# An antibody Fv against the helical face of a YdhG-like protein

An arginine reaches out from a helix of the target, a bacterial YdhG-like domain-containing protein, and the starting antibody's heavy chain gathers aromatic and polar groups around it. The structures here are models, so every effect on binding is a prediction rather than a measurement.

Target: MKELDHPLKKEVEVVRRLILGVDPEIREGIKWNAPSFRTTEHFATFNLRAKDRIRLILHFGAKVKATAKEGIEVADPSGLLEWLARDRCLVSFSDKNDVEAKRGALEAVIREWMRWV

Starting Fv: VH: DVQLQESGPSLVKPSQTLSLTCSVTGDSVADNFWSWIRKFPGNRLEYMGYVFDEDFILYNPSLKSRISITRDTSKNQYYLDLNSVTTEDTATYYCANQQLQYWGQGTLVTVSA VL: DIVLTQSPATLSVTPGNSVSLSCRASQSVIFLLHWYQQKSHESPRLLIKYASELESGIPSRFRGRGRGTRFRLSINSVETEDFGMYFCQQGYSSLRTFGGGTKLEIK

The two are predicted to dock like this:
Amino acid sequence: MKELDHPLKKEVEVVRRLILGVDPEIREGIKWNAPSFRTTEHFATFNLRAKDRIRLILHFGAKVKATAKEGIEVADPSGLLEWLARDRCLVSFSDKNDVEAKRGALEAVIREWMRWV
Amino acid sequence: DVQLQESGPSLVKPSQTLSLTCSVTGDSVADNFWSWIRKFPGNRLEYMGYVFDEDFILYNPSLKSRISITRDTSKNQYYLDLNSVTTEDTATYYCANQQLQYWGQGTLVTVSA
Amino acid sequence: DIVLTQSPATLSVTPGNSVSLSCRASQSVIFLLHWYQQKSHESPRLLIKYASELESGIPSRFRGRGRGTRFRLSINSVETEDFGMYFCQQGYSSLRTFGGGTKLEIK
């Protein structure tokens, strides 16, 4: 994080802490040249190419559990997730207030996503 | 593993500022959320707010501009200031971590003339 | 604010019997509801997180369930150490709120 040069660096740091706080088994690393989160496999990785927002990509690792292939239920009543594929979602944050407003929804979807990893 | 401990005066006069310190061990105050909660007589719990850093803070609207939560990462401490107290601010004050999993022991603060 | 309403306010039970406590939220908190125990002169103790996940070190006689706006905490075969206050707490809103509590006391 010290080397991150992004207009929304503070928001990235906050979102990192929110994700790490969901479960003590979550570890941080680097994937696709950005901060990434894992248990046995990486499941959430930042995309920081845009300057006016930050994006978090929810994905699966190299192996997909059999139950995940047959169907995934992820609670998203607020419409937080933008589905890019069957196994890949995007979450976006535009500023500090947006992070705060989405905090509970983010925690819920991270917890749900981890169940399928 | 994480331990929190409140400290500060147990008696505060009306109209003064209530000031408390939370000392944290086993985790860093930097890059974490840190909360203050109070319990009134009669067992009502109220979440007062949190600090992440100087630019990312939440205060309970019921406390309006009376509350300030700050931190000192070099001492691994964070603080509560509550201005213009009344007897209705008499409560046990707790500090707690992000998940409200680890709590301090609590400190009773009485507001009395 | 998300209001949490706990019932009953007081629950008297003979040790060995089972009880169930209710918590109702004014709006959906999905599963972001947590349960705490507080005994006299102690800090709140986390029992159940995310509606149904038992916190490490909590006896298996405690069980949580629920989703959305309706949640329950069950205690199978209440032991004398279980008497005290029980609070629910929602973590969906950044402004956390607590229920009014249920006092569990010996009958």

That arginine is R17. Antibody residues are labelled heavy or light and numbered sequentially along each chain; unlabelled residues belong to the target.

## Around R17 and R103

The first candidate combines heavy F33D, heavy D53N and light F31I. Heavy F33 packs against V14, R17, L18 and R103, heavy D53 pairs with K10, and light F31 lies on A108, R111 and E112. The modelled interface is essentially unchanged, so the starting design stays. Heavy D33 gains a salt bridge to R103, heavy E54 takes over K10, and light I31 keeps R111 and E112. Lost packing and hydrogen bonds at R17 may offset the gains.

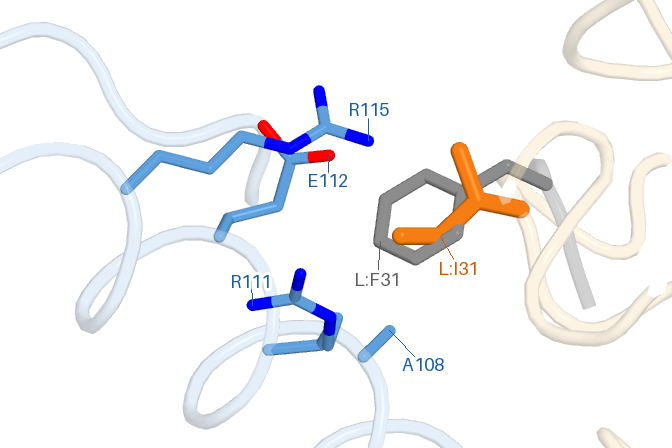
Light F31I beside A108, R111, E112 and R115, with the old side chain gray, the new one orange and target residues blue. Throughout, dashed lines are the polar contacts of just the one model drawn; a bond that most other predictions lack is treated as absent in the text.

Heavy L58Y changes a residue with no steady contact, while light R96K swaps a positive charge lying close to R103. This candidate is expected to be a much weaker binder. It has no reliable pose to explain why, though lysine leaves the like-charge pairing unresolved.

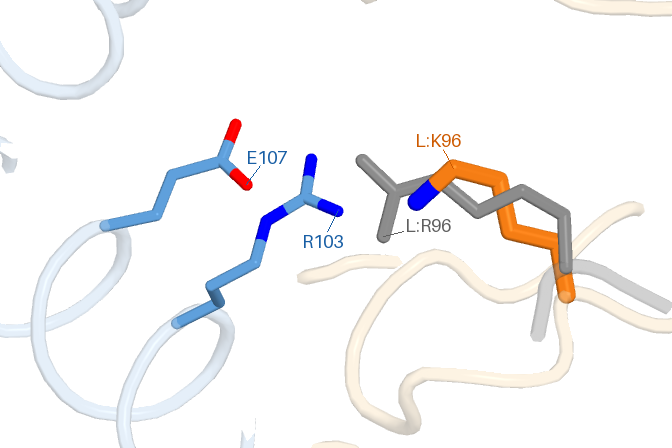
Light R96K with R103 and E107.

Next come heavy F52L, at a ring covering E13, V14 and R17, and light L32T, at a leucine against G104 and E107. The modelled interface deteriorates sharply, and no convincing placement emerges. Both mutations shrink a nonpolar surface, so lost packing is a plausible cause.

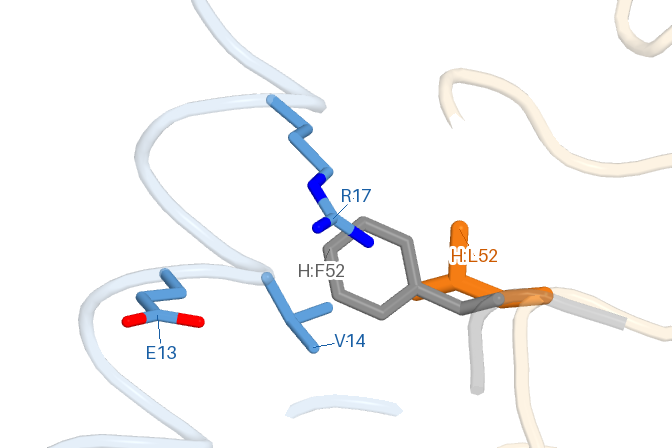
Heavy F52L with E13, V14 and R17.

## The light chain along E107 and R111

Light Y50L is paired with light G91R. The tyrosine hydrogen-bonds to E107 and the V22 backbone and packs against E107 and R111; the glycine only grazes G104 and E107. A far weaker binder is expected, with no trustworthy pose. Leucine cannot make those side-chain hydrogen bonds, and arginine may not fit the glycine's space.

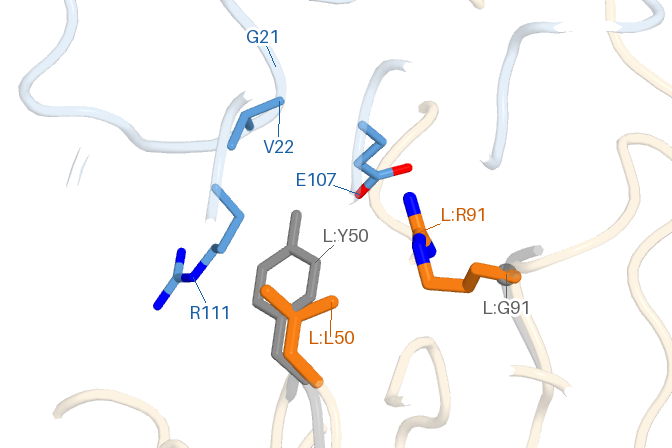
Light Y50L and G91R, laid onto the earlier design's pose, with G21, V22, E107 and R111.

Another candidate carries light I30V, E55V and R96D. Light I30 touches P77, light E55 has no steady partner, and light R96 sits near R103. The modelled interface improves, making this the best design so far. Light V30 keeps P77, light V55 stays uninvolved, and the light S94 backbone gains a hydrogen bond to R103. Light D96 only brushes R103, so relief of repulsion is a likely reason, though no mutation is tested alone.

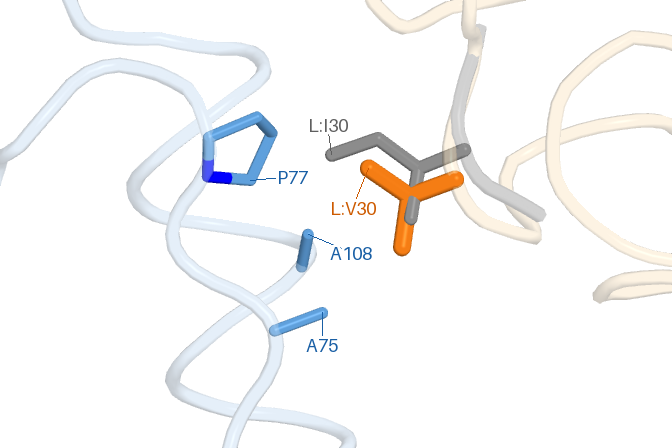
Light I30V with A75, P77 and A108.

## The heavy chain from K10 to E100

On that new background come heavy D31K, D53E and F56Y. Heavy D31 bonds to R17 through its backbone and lies near the like-charged E13, heavy D53 pairs with K10, and heavy F56 packs on V14, K96, V99 and E100. The result is expected to be a weaker binder. The backbone bond and salt bridge survive, and heavy Y56 hydrogen-bonds to E100 but leaves V99. Packing also slips at R17, G21 and P77, perhaps outweighing the added polar contacts.

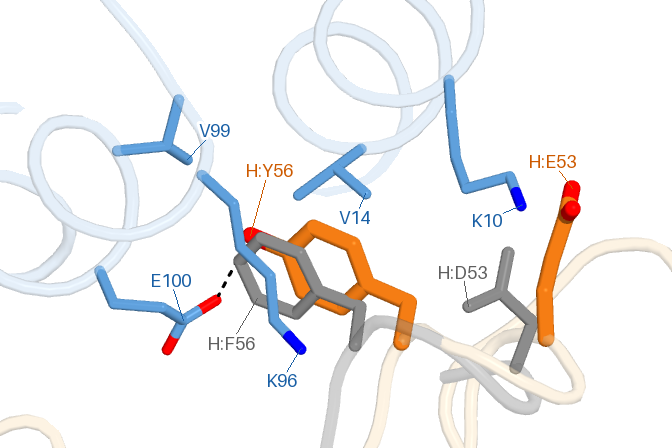
Heavy F56Y and D53E with K10, V14, K96, V99 and E100.

Heavy F52L returns, now with heavy D55V and light F31L. These replace the ring over E13, V14 and R17, an aspartate whose backbone bonds to K96, and the ring on A108, R111 and E112. The modelled interface deteriorates badly and the pose is uncertain. Suspicion falls on heavy F52L, shared with an earlier large setback, but it never appears alone.

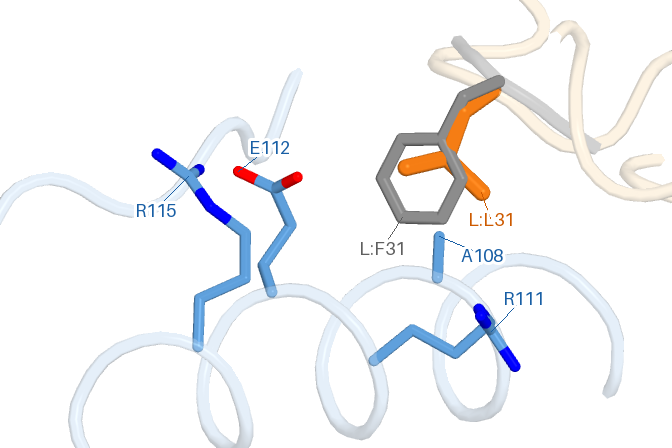
Light F31L with A108, R111, E112 and R115.

Heavy F52Y adds a hydroxyl to that same ring over V14, alongside heavy L58F, at a position without steady contact, and light S94R, whose serine backbone bonds to R103. This is expected to bind much more weakly. Heavy Y52 keeps V14 and R17 but loses E13, heavy F58 finds no partner, and light R94 forms a salt bridge with E100 while losing R103. Neighbouring heavy-chain packing on V14 and R17 loosens, suggesting a disturbed fit.

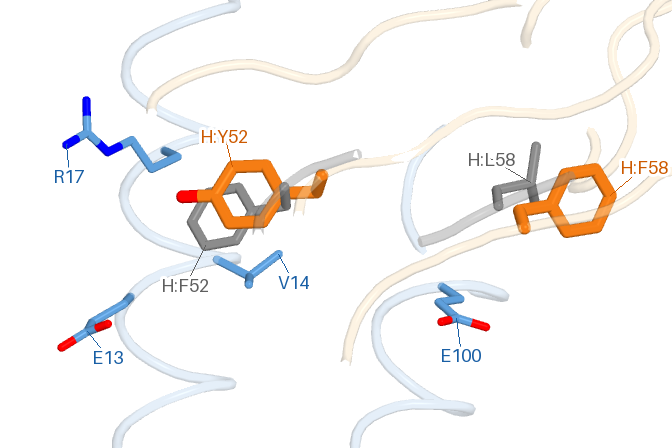
Heavy F52Y and L58F with E13, V14, R17 and E100.

## Aromatic positions across both chains

Heavy D55E lengthens the residue whose backbone bonds to K96, and light Y50W enlarges the ring that meets V22, E107 and R111. Here the modelled interface deteriorates. The K96 and V22 hydrogen bonds persist, but light W50 loses E107, as does light L32, and the third heavy-chain loop loosens at R17 and G21. Either mutation could be responsible.

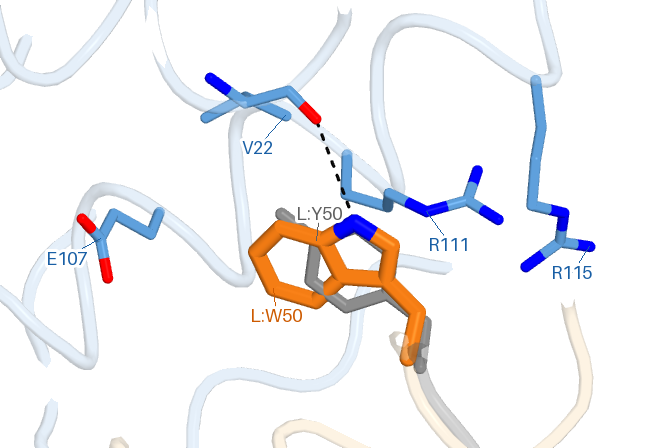
Light Y50W with V22, E107, R111 and R115.

Light Y50R and Y92R replace the tyrosine at V22, E107 and R111 and the one resting on G104 and A105. The prediction is a much weaker binder, without a dependable pose. Flexible cations probably substitute poorly for flat rings on a helix already bearing R103 and R111.

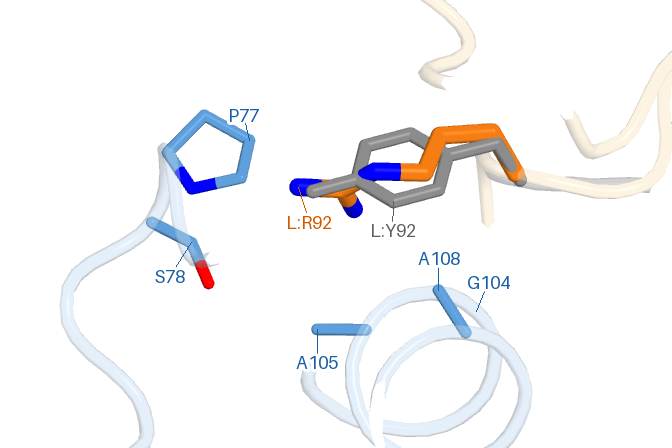
Light Y92R, laid onto the earlier design's pose, with P77, S78, G104, A105 and A108.

Heavy F52H and F56L change both rings flanking V14, which also cover R17 and V99 respectively, while light G91S adds a side chain near G104 and E107. The modelled interface deteriorates severely. No pose is secure enough to read, but a more polar ring and a smaller side chain may cover this nonpolar patch poorly.

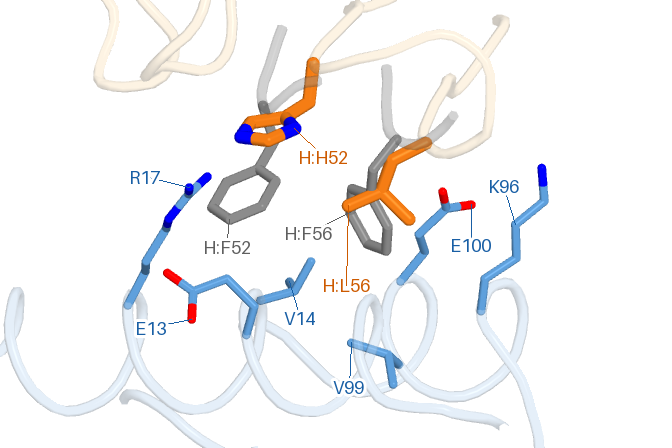
Heavy F56L and F52H with E13, V14, R17, K96, V99 and E100.

Heavy L58Y, at the leucine with no steady contact, now accompanies light F31T, which removes the ring from A108, R111 and E112. This candidate is expected to be a stronger binder and becomes the best design so far. Heavy Y58 packs against E100, heavy Y50 regains a hydrogen bond there, and light S28 reaches P77. Light T31 makes no steady contact, and heavy N32 releases R17. The Fv may be settling differently; since heavy L58Y also appeared in a much weaker candidate, context seems to matter.

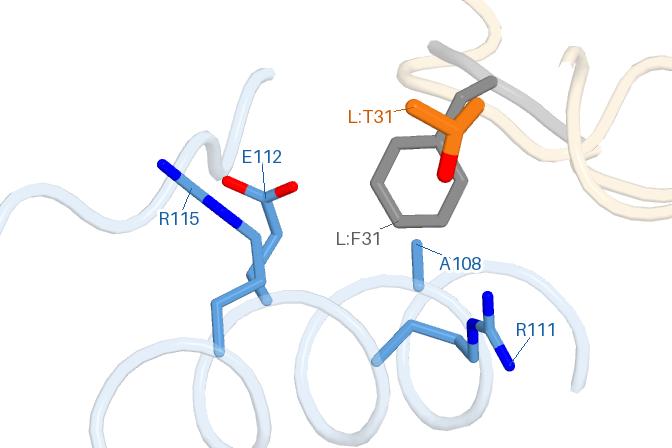
Light F31T with A108, R111, E112 and R115.

## The P77 loop and the G21 edge

Light Y92 now packs on P77, G104, A105 and A108 and hydrogen-bonds to the side chain and backbone of S78. Light Y92W is tried with light S93Y, at a serine skimming R103, and heavy F56Y, at the ring on V14, K96, V99 and E100. The modelled interface deteriorates greatly, leaving no credible pose. Added bulk and the loss of the light Y92 hydroxyl are both possible causes.

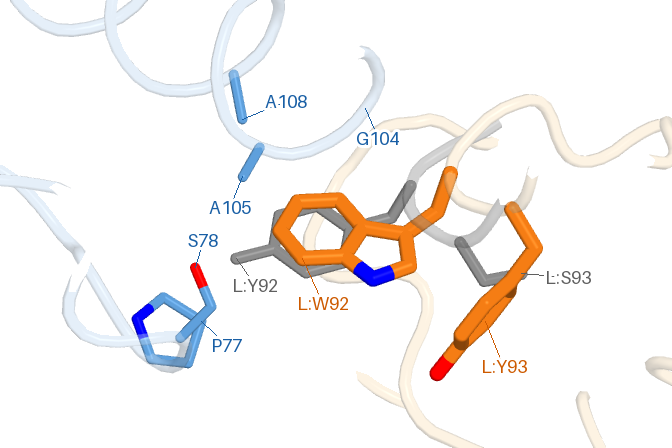
Light Y92W and S93Y with P77, S78, G104, A105 and A108.

Heavy Q99N shortens the residue bonded to the G21 backbone, and light Y50W again replaces the tyrosine at V22, E107 and R111. The modelled interface improves, and both mutations join the best design so far. Heavy N99 keeps its bond. Light W50 gives up the E107 hydrogen bond but retains the one to V22 and spreads across V22, E107, A108 and R111. That coverage is broader than in the earlier tryptophan candidate and may explain the difference, although both the partner mutation and the background have changed.

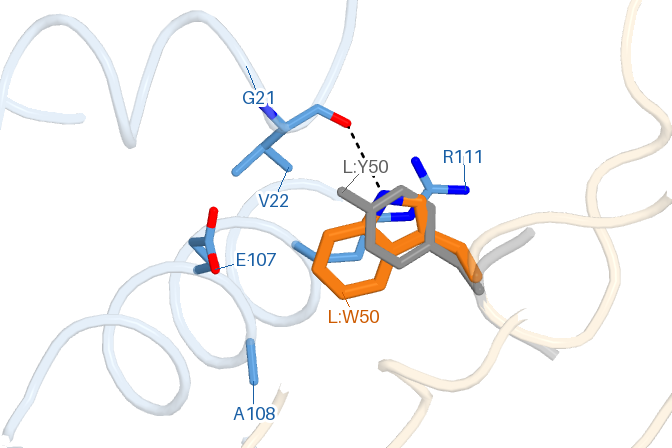
Light Y50W with G21, V22, E107, A108 and R111.

Heavy D31Y alters a residue now scarcely reaching R17, and light V30W enlarges a valine nestled among A75, P77, A108 and E112. A much weaker binder is expected. Heavy Y31 remains peripheral, while light W30 extends to V74, D76 and V109 and hydrogen-bonds to E112. However, light S28 and Y92 lose P77, and light Y92 loses the S78 backbone, so the tryptophan probably crowds out its neighbours.

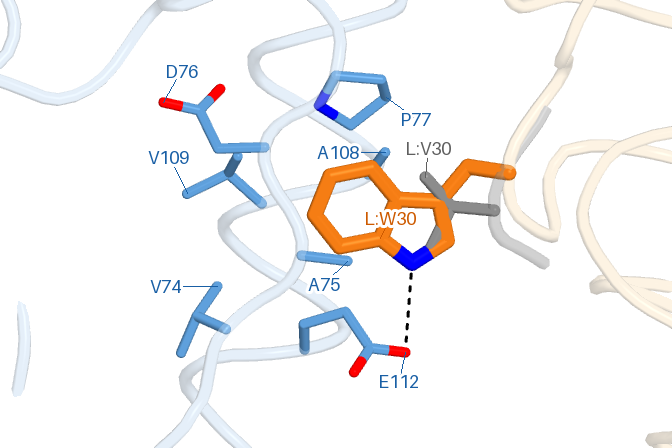
Light V30W with V74, A75, D76, P77, A108, V109 and E112.

Heavy Y58L restores leucine where tyrosine packs on E100, and light Y92R replaces the ring spanning P77, S78, G104, A105 and A108. The modelled interface deteriorates steeply. Heavy L58 still touches E100, but light R92 keeps only A105 and a hydrogen bond to S78. Losing the ring's broad packing is the likelier cause.

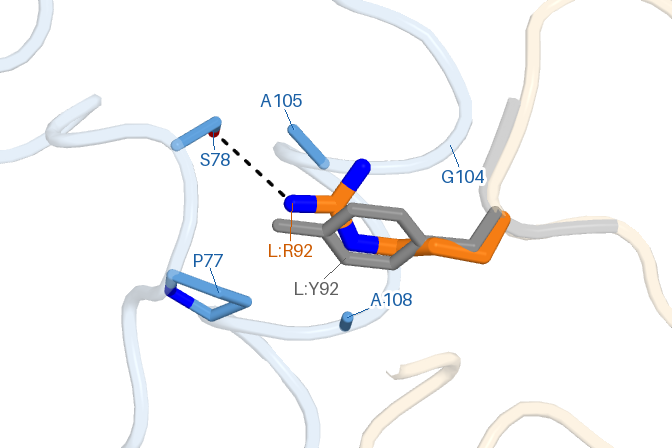
Light Y92R with P77, S78, G104, A105 and A108.

## What the target wants

The best design overall carries heavy L58Y and Q99N with light I30V, F31T, Y50W, E55V and R96D. Its modelled interface is confident, and it is expected to be a much stronger binder than the start.

Final Fv: VH: DVQLQESGPSLVKPSQTLSLTCSVTGDSVADNFWSWIRKFPGNRLEYMGYVFDEDFIYYNPSLKSRISITRDTSKNQYYLDLNSVTTEDTATYYCANQNLQYWGQGTLVTVSA VL: DIVLTQSPATLSVTPGNSVSLSCRASQSVVTLLHWYQQKSHESPRLLIKWASELVSGIPSRFRGRGRGTRFRLSINSVETEDFGMYFCQQGYSSLDTFGGGTKLEIK

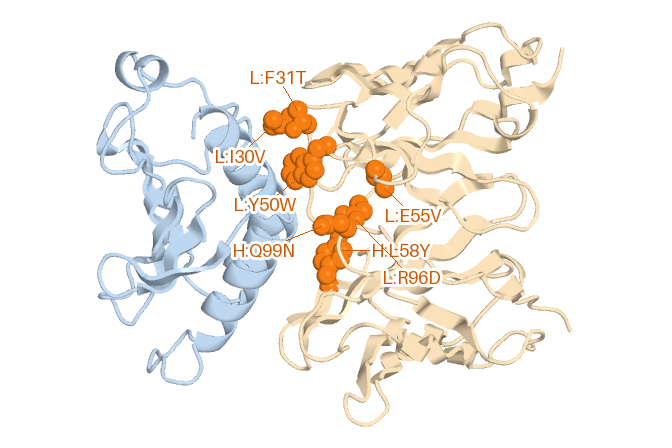
The final complex, with the target pale blue, the binder pale orange and side chains differing from the start as orange spheres.

The predictions favor phenylalanines at heavy 52 and 56 over the patch formed by V14, R17 and V99, with heavy F33 on R17 and L18 and heavy Y58 against E100. On the light chain, they favor tyrosine at 92 to link the P77 loop to the helix, a compact residue at 30, and an aromatic hydrogen-bond donor at 50. The ring at light 31 appears dispensable.

Complementary charges support this packing in the final model: heavy D53 pairs with K10, light D96 with R103, light E53 with R111, and light R67 with E112. A short amide at heavy 99 suffices for the G21 backbone.

Since mutations always come in groups, the warnings are inferences. The predictions argue against replacing heavy F52 or F56, keeping a positive charge at light 96, adding bulk at light 30 or 91, and trading the rings at light 50 or 92 for arginine.